The surface covered by this nanobody was a patch of short strands and neighbouring loops on a ground-like domain-containing protein from Rhabditida. All structures and effects described here were predicted by computation and judged at the interface, not measured.

Target sequence: MRSLIVLAALAVTVCFAQDNCYINDSGFTCCNKELESAMKGAMGGDDLLGSADSIQKGAEGSLGGKFETVVALDDFAYKSHFKEGKSCKIEKNGQYALAWQP

Starting nanobody: QVQLVESGGGVVQPGRSLRLSCAASGFTSSTVFMGWYRQAPGKQRELVASINAISGSIYYADSVKGRFTISRDNSKNTMYLQMNSLKPEDTAVYYCAKRDEGIGVSTRSVWGQGTQVTVSS

Predicted complex (target, then binder):
């Protein structure tokens, strides 16, 4: 019974491992550690559009291809179609960002 | 509905300790994150410490590593932040937060109202 809950959590982890997805330090789903690193490096204290532009350029420079980005000052729900391993949501310094490759 | 209430803040001298508490009412099995944030005057809010509720892994910001300890007591539905060796730079409003997150699941974050910590001589 409590073992079933632990198995369910491990099963969720296995599903994330197949897509290489995990819950990151800010409590959001990320599917690519290289993408997460690029996003963290690009996020700043500038305005939201500046952050979105920097994240997109950082993701494209690091992983190649074209990325879409969203940056907000509060949390948000999302649903997106993305290439396997090419999606990440993170929070840093009160900015919430999602980047993905359609 | 989940509600979070912080307590334990106050004014203390440098080098002293405080323990913050975050009492939660209501639970969901979908919680993936429990954490402490802080916001100092004129600064952006920052994540101080967190518990990954899926893996049990703990994160600390570099500025508090070795001095602060996050923990939880499930029997009391309470999360704690033990803050040792406090510095003036730790002065801030401290907030606790919980998040539900997963692939294809809407994110829900719950925040407390905050508790003031002031470190001054």
């Amino acid at each position: 019974m409590r073992s079933l809950i632990v198995l369910a959590a491990l099963a969720v982890t296995v599903c994330f491992a197949q897509d290489n997805c995990y819950i990151n330090d800010s409590g959001f789903t990320c599917c690519n550690k290289e993408l997460e690193s690029a996003m963290k490096g690009a996020m700043g204290g500038d305005d939201l559009l500046g952050s979105a532009d920097s994240i997109q350029k950082g993701a494209e420079g690091s992983l190649g291809g074209k990325f879409e980005t969203v940056v907000a000052l509060d949390d948000f729900a999302y649903k997106s179609h993305f290439k396997e391993g090419k999606s990440c949501k993170i929070e840093k310094n009160g900015q919430y960002a999602l980047a993905w490759q359609p | 509905q989940v509600q979070l209430v912080e307590s334990g803040g106050g004014v203390v001298q440098p080098g002293r300790s405080l323990r913050l508490s975050c009492a939660a009412s209501g639970f969901t099995s979908s919680t993936v994150f429990m954490g402490w944030y802080r916001q100092a005057p004129g600064k952006q809010r920052e994540l101080v410490a967190s518990i990954n509720a899926i893996s049990g892994s703990i994160y600390y910001a570099d500025s508090v590593k070795g001095r602060f300890t996050i923990s939880r007591d499930n029997s009391k539905n309470t999360m704690y932040l033990q803050m040792n060796s406090l510095k003036p730079e730790d002065t801030a409003v401290y907030y606790c937060a919980k998040r539900d997150e997963g692939i294809g699941v809407s994110t829900r974050s719950v925040w407390g109202q905050g508790t003031q910590v002031t470190v001054s001589s």

Residues are numbered sequentially along each chain, not by an antibody scheme. At the start, the binder's three CDR loops gathered around target Cys21 to Phe28, with outlying contacts at target Asp75 and Asn93. Each variant was made by mutating the parent sequence, the best binder up to that point, and was compared with it. Mutations were carried forward only where stated.

## Variant 1: position 108

Mutating arginine 108 to leucine in CDR3 gave a large predicted gain. The arginine had no stable partner, whereas the leucine lay against target Asp75 and Phe76, and binder Ile103 also picked up target Asp19. A compact hydrophobic side chain probably suited the phenylalanine better than a long, charged one. This variant became the parent sequence.

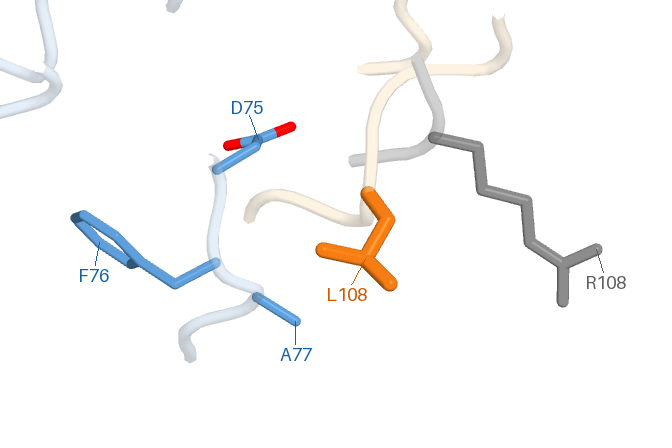
Arginine 108 (gray) to leucine (orange), with target Asp75, Phe76 and Ala77 in blue. Here and below, any dashes link polar atoms that lie close in one sampled model; the text follows the consensus of the predictions, so the two can differ.

## Variant 2: positions 33 and 102

Phenylalanine 33 to tryptophan in CDR1, with glycine 102 to proline in CDR3, made a much poorer predicted binder. Trp33 still covered target Ser26 and Gly27 and added a hydrogen bond to the Asp25 backbone. Proline, which has no backbone NH, lost the glycine's hydrogen bond to target Thr29, and the bond from binder Gly104 to target Ser80 also disappeared. CDR3 may have been distorted, though the two effects could not be separated.

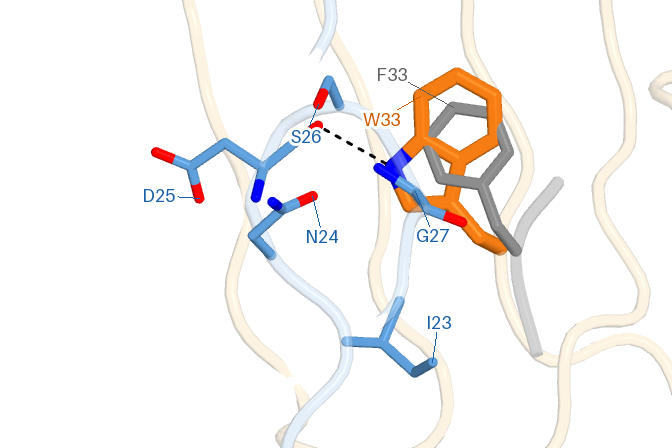
Phenylalanine 33 to tryptophan, beside target Ile23 through Gly27.

## Variant 3: position 32

The predicted effect of valine 32 to tyrosine in CDR1 was negative. Valine had rested on target Ile23, a natural aliphatic pairing, while tyrosine found no lasting contact, perhaps because its ring was too large for the spot. Binder Ile103 also lost target Asp19.

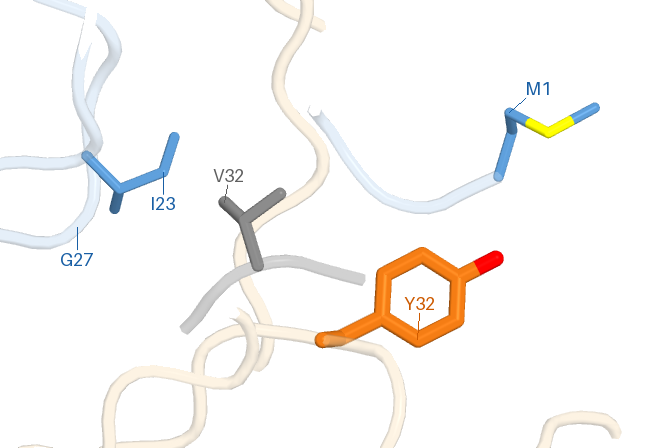
Valine 32 to tyrosine, with target Met1, Ile23 and Gly27.

## Variant 4: position 104

Glycine 104 to glutamate in CDR3 brought a large predicted loss. The main-chain hydrogen bond with target Ser80 survived, and the new side chain bonded to target His81 and touched Phe82. However, binder Tyr59 lost target Asp25, and binder Ile103 lost Asp19. Making room for a side chain seemed to cost more than the new contacts returned.

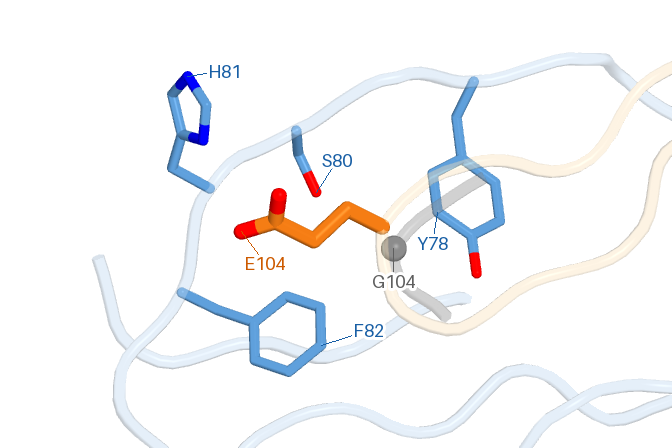
Glycine 104 to glutamate, near target Ser80, His81 and Phe82.

## Variant 5: positions 33 and 106

With phenylalanine 33 to asparagine in CDR1 and serine 106 to leucine in CDR3, the predicted effect was strongly negative. The variant could not be placed reliably on the target. In the parent sequence, Phe33 covered target Ser26 and Gly27, while Ser106 hydrogen-bonded to target Lys89 and the Tyr78 backbone. Losing the ring, the hydroxyl or both could have been responsible.

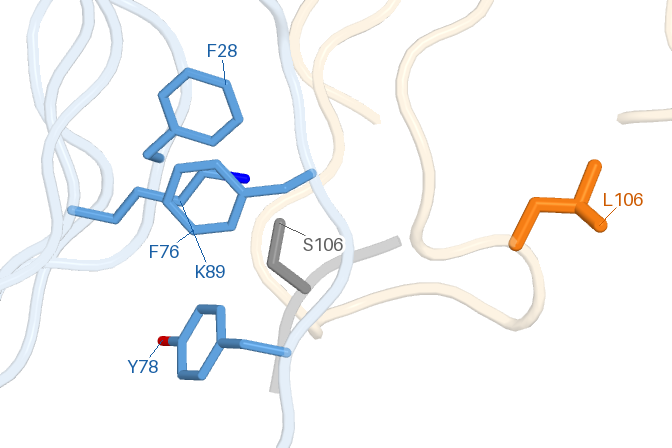
Serine 106 to leucine, overlaid on the parent pose near target Phe28, Tyr78 and Lys89.

## Variant 6: position 104

Changing glycine 104 to isoleucine produced a far poorer predicted binder. The backbone bond to target Ser80 gave way to a glancing contact with Lys79, and binder Glu101 lost contacts with target Ile23, Phe28 and Thr29. A branched side chain restricts the backbone and may have kept the loop from lying close to the target.

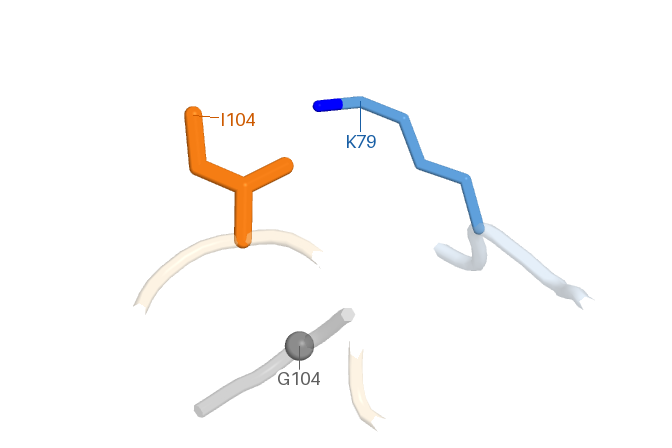
Glycine 104 to isoleucine beside target Lys79, with the parent overlaid on the variant's pose.

## Variant 7: positions 101 and 102

Glutamate 101 to tyrosine and glycine 102 to alanine, both in CDR3, gave a large predicted loss. Tyr101 spread over target Cys21, Tyr22, Ile23 and Thr29, but lacked the glutamate's hydrogen bonds to Thr29 and its contact with Phe28. Ala102 kept the backbone bond to Thr29. Binder Arg99 gained a salt bridge to target Glu91, while binder Val32 left Ile23. The missing hydrogen bonds were a plausible cause, but the alanine could not be excluded.

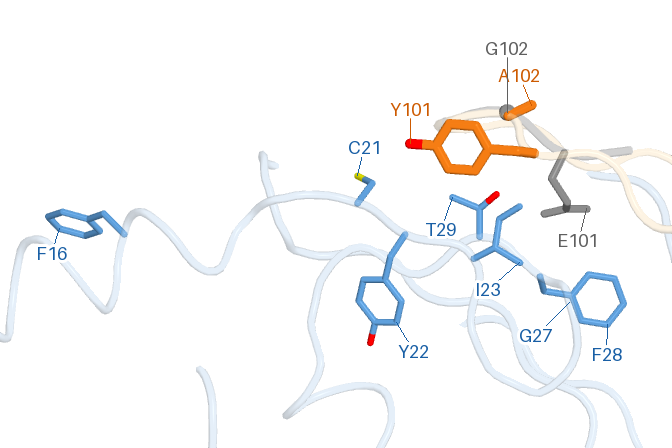
Glutamate 101 to tyrosine and glycine 102 to alanine, with target Cys21, Tyr22, Ile23, Phe28 and Thr29.

## Variant 8: position 50

Serine 50 to histidine in CDR2 had a strongly negative predicted effect. Serine had only brushed target Asp25. The variant bound in a different orientation, with histidine bonded to the target Leu73 backbone and lying against Gly94 and Tyr96. The ring probably did not fit the original arrangement.

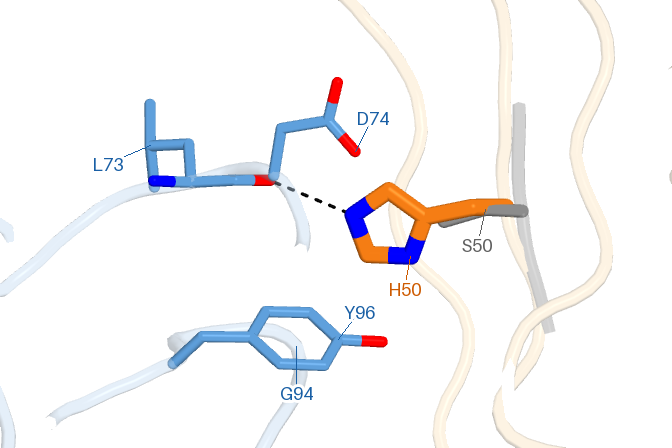
Serine 50 to histidine near target Leu73, Gly94 and Tyr96, with the parent overlaid on the variant's pose.

## Variant 9: position 101

Mutating glutamate 101 to tryptophan made a poorer predicted binder. The indole contacted target Cys21, Ile23 and Thr29, but the Thr29 hydrogen bonds and the Phe28 contact were gone. Binder Tyr59 and Ile103 also lost target Asp25 and Asp19, respectively. Extra nonpolar surface apparently could not replace a well-placed hydrogen-bond acceptor.

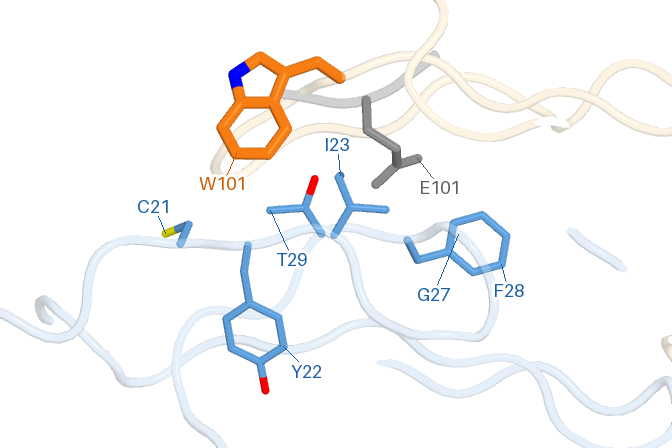
Glutamate 101 to tryptophan, among target Cys21, Ile23, Phe28 and Thr29.

## Variant 10: positions 99 and 105

Pairing arginine 99 to isoleucine with valine 105 to methionine in CDR3 led to a large predicted loss. No dependable binding orientation emerged. Arg99 had bonded to the target Ser26 backbone and lain along Gly27 and Phe28, while Val105 had touched target Lys79. Isoleucine lacks arginine's reach and side-chain donors, but this pair alone could not show which mutation mattered.

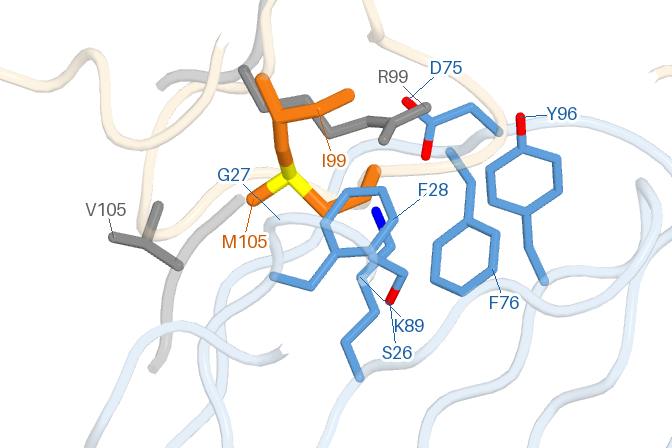
Arginine 99 to isoleucine and valine 105 to methionine, overlaid on the parent pose with target Ser26, Gly27 and Phe28.

## Variant 11: position 105

On its own, valine 105 to methionine had a negative predicted effect. The residue left target Lys79 for Cys21, Thr29 and Phe82, with a backbone bond to Thr29, suggesting that CDR3 had settled less favorably. The loss was milder than in variant 10, implying that replacing binder Arg99 had added to the damage there.

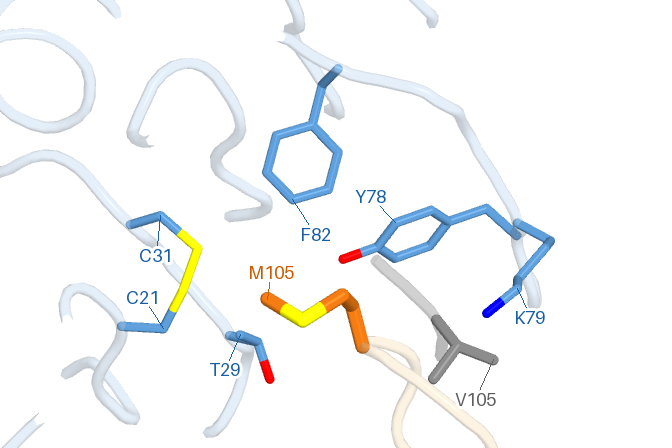
Valine 105 to methionine, with target Cys21, Thr29, Lys79 and Phe82.

## Variant 12: positions 33 and 101

Phenylalanine 33 to histidine plus glutamate 101 to leucine yielded a much poorer predicted binder. Its placement was too uncertain to assign contacts. Histidine is more polar than the ring that had covered target Ser26 and Gly27, and leucine cannot reproduce glutamate's side-chain bonding to target Thr29, so either could have contributed.

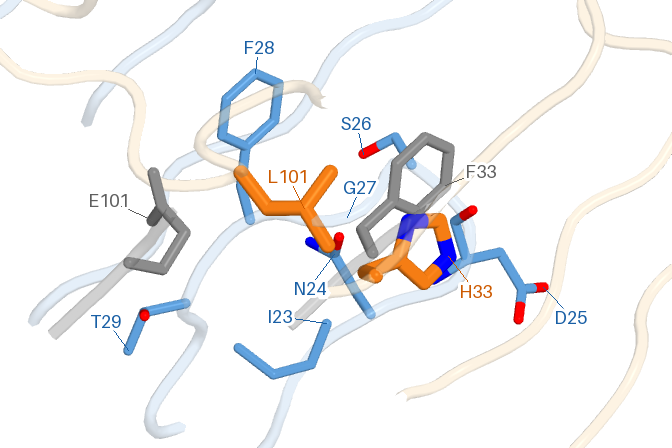
Phenylalanine 33 to histidine and glutamate 101 to leucine, overlaid on the parent pose along target Ile23 through Thr29.

## Variant 13: positions 58 and 103

Isoleucine 58 to leucine in CDR2, with isoleucine 103 to proline in CDR3, gave a predicted gain. Position 58 had no regular target partner before or after. Pro103 kept target Cys21 and Phe82, gave up Cys15, Phe16 and Asp19, and added Thr29.

Elsewhere, binder Tyr37 and Arg99 gained hydrogen bonds to the backbones of target Ser26 and Gly27, respectively, and binder Glu101 settled against Thr29. In exchange, binder Val32 and Asn52 released target Ile23, and binder Phe33 left Ser26. Proline may have stiffened the loop in a useful shape, although its effect was not isolated. Both mutations entered the parent sequence.

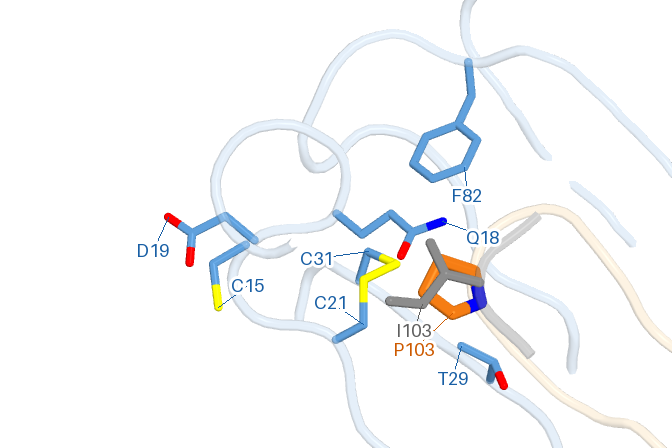
Isoleucine 103 to proline, with target Cys15, Asp19, Cys21, Thr29 and Phe82.

## Variant 14: positions 103 and 106

For proline 103 to asparagine with serine 106 to asparagine, the predicted effect was strongly negative. Asn103 did not hold the proline's place on target Cys21, Thr29 and Phe82, a largely nonpolar patch that probably suited an amide poorly. Asn106 stayed by target Tyr78 but lost Lys89. The binder shifted, breaking its Tyr37 and Arg99 hydrogen bonds, and either mutation might have caused the move.

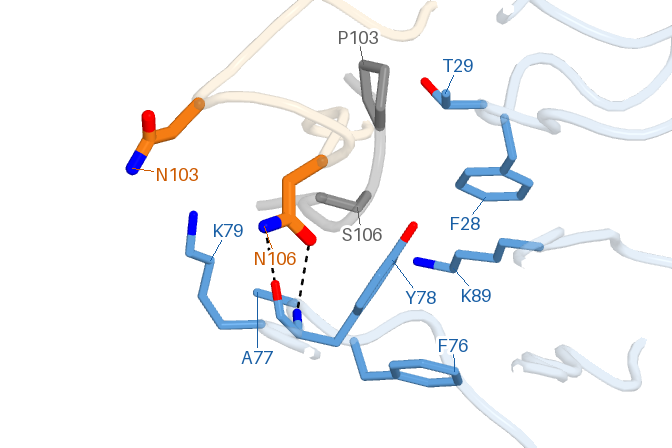
Proline 103 to asparagine and serine 106 to asparagine, with target Thr29, Ala77, Tyr78 and Lys89.

## Variant 15: position 104

Glycine 104 to histidine caused a large predicted loss. Histidine kept the main-chain pairing with target Ser80, added another bond to that backbone and touched target Phe82, while binder Val105 lost its backbone bond to target Tyr78. These contacts hardly explained so large an effect. Taken with glutamate and isoleucine, the result suggested a need for glycine's small size or backbone freedom.

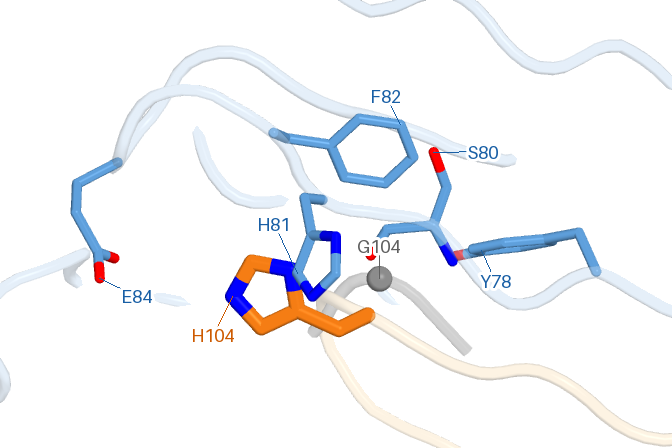
Glycine 104 to histidine, near target Tyr78, Ser80 and Phe82.

## Variant 16: positions 33 and 106

The variant carrying phenylalanine 33 to leucine and serine 106 to methionine was a far poorer predicted binder. It had no well-defined position on the target. The mutations removed an aromatic ring from target Ile23 and Gly27 and a small hydroxyl side chain from beside target Tyr78 and Lys89. As in variant 5, their shares of the loss were unresolved.

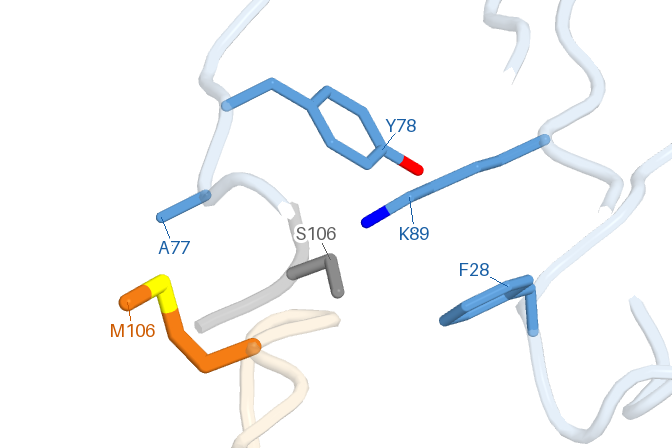
Serine 106 to methionine, with target Phe28, Ala77, Tyr78 and Lys89.

## Variant 17: positions 33 and 101

Combining phenylalanine 33 to tryptophan with glutamate 101 to leucine resulted in a large predicted loss. Trp33 again bonded to the target Asp25 backbone, while Leu101 kept none of the glutamate's hold on target Phe28 and Thr29. The binder moved, and its Tyr37, Arg99 and Gly102 lost hydrogen bonds. Disruption of this polar network, by either mutation, was a likely explanation.

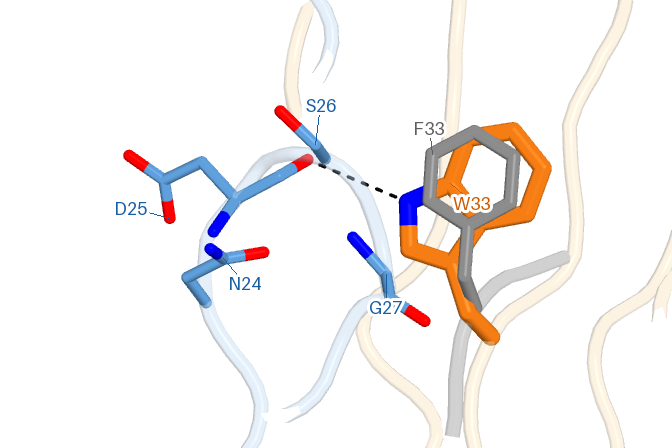
Phenylalanine 33 to tryptophan beside target Asn24 through Gly27, with the parent overlaid on the variant's pose.

## Variant 18: positions 103 and 108

Proline 103 to tyrosine, together with leucine 108 to arginine, had a strongly negative predicted effect. Tyr103 found no consistent partner, and Arg108 only grazed target Asp75, leaving Phe76. Binder Tyr37 also lost its bond to target Ser26. Given variant 1, the return to arginine probably explained at least part of the loss.

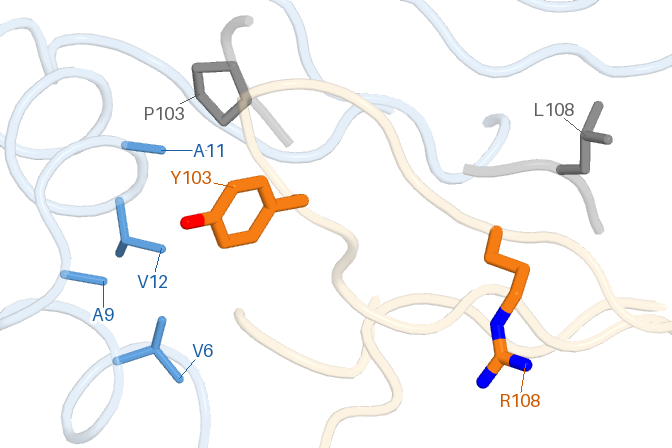
Proline 103 to tyrosine and leucine 108 to arginine, with target Val6, Ala9, Ala11 and Val12 and the parent overlaid on the variant's pose.

## Variant 19: positions 52 and 109

Asparagine 52 to tryptophan in CDR2 and serine 109 to tyrosine in CDR3 made a much poorer predicted binder. No trustworthy complex was obtained. Asn52 had lacked a stable contact and Ser109 had only skimmed target Asp75, so their lost contacts explained little. One or both rings may have crowded the interface.

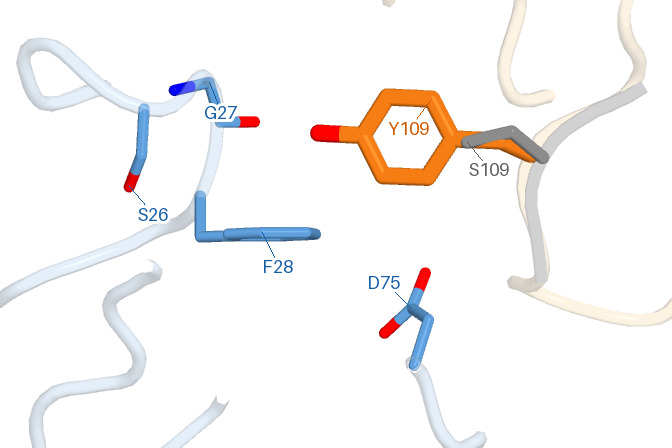
Serine 109 to tyrosine, overlaid on the parent pose near target Ser26, Phe28 and Asp75.

## The final design

The best design was variant 13, which carried isoleucine 58 to leucine, isoleucine 103 to proline and arginine 108 to leucine. It was a far better predicted binder than the starting nanobody, although confidence in its modelled interface was only moderate.

Final sequence: QVQLVESGGGVVQPGRSLRLSCAASGFTSSTVFMGWYRQAPGKQRELVASINAISGSLYYADSVKGRFTISRDNSKNTMYLQMNSLKPEDTAVYYCAKRDEGPGVSTLSVWGQGTQVTVSS

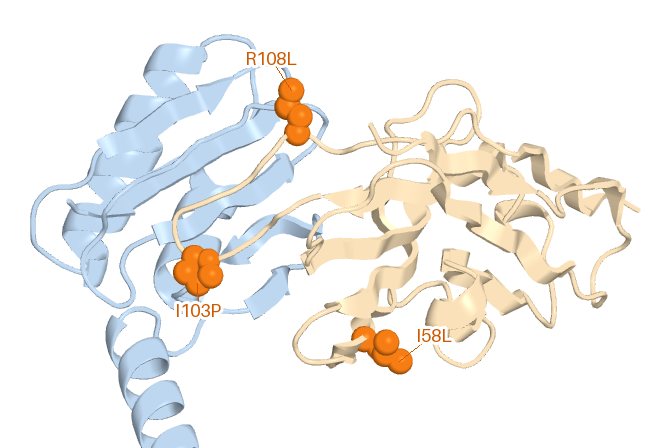
The final complex, with the target pale blue, the binder pale orange and the side chains changed from the start as orange spheres.

## What this target wanted

The predictions favored a CDR3 that bridged target Gly27 to Thr29 and the loop from Asp75 to Phe82, with many hydrogen bonds involving backbone. The clearest evidence came from single mutations in the binder. These favored hydrophobic leucine at 108 against target Phe76, glycine at 104 beside target Ser80, hydrogen-bonding glutamate at 101 facing target Thr29, and valine over methionine at 105.

Paired mutations gave less direct support for binder Pro103 on target Cys21 and Phe82, a small polar Ser106 by target Tyr78 and Lys89, a long hydrogen-bond donor such as Arg99, and a flexible Gly102. Binder Phe33, over target Ile23 and Gly27, was never changed alone, but every variant replacing it showed a large predicted loss. Binder Tyr37, Gln44, Leu47 and Tyr59 completed the interface and remained untested.

The predictions disfavored every side chain tried at binder position 104, aromatic or aliphatic replacements at 101, and bulky rings at 32, at 50, or at 52 and 109 together. Larger residues often made new local contacts and still gave predicted losses, so the models favored compact side chains that preserved the binder's orientation and its backbone hydrogen bonds.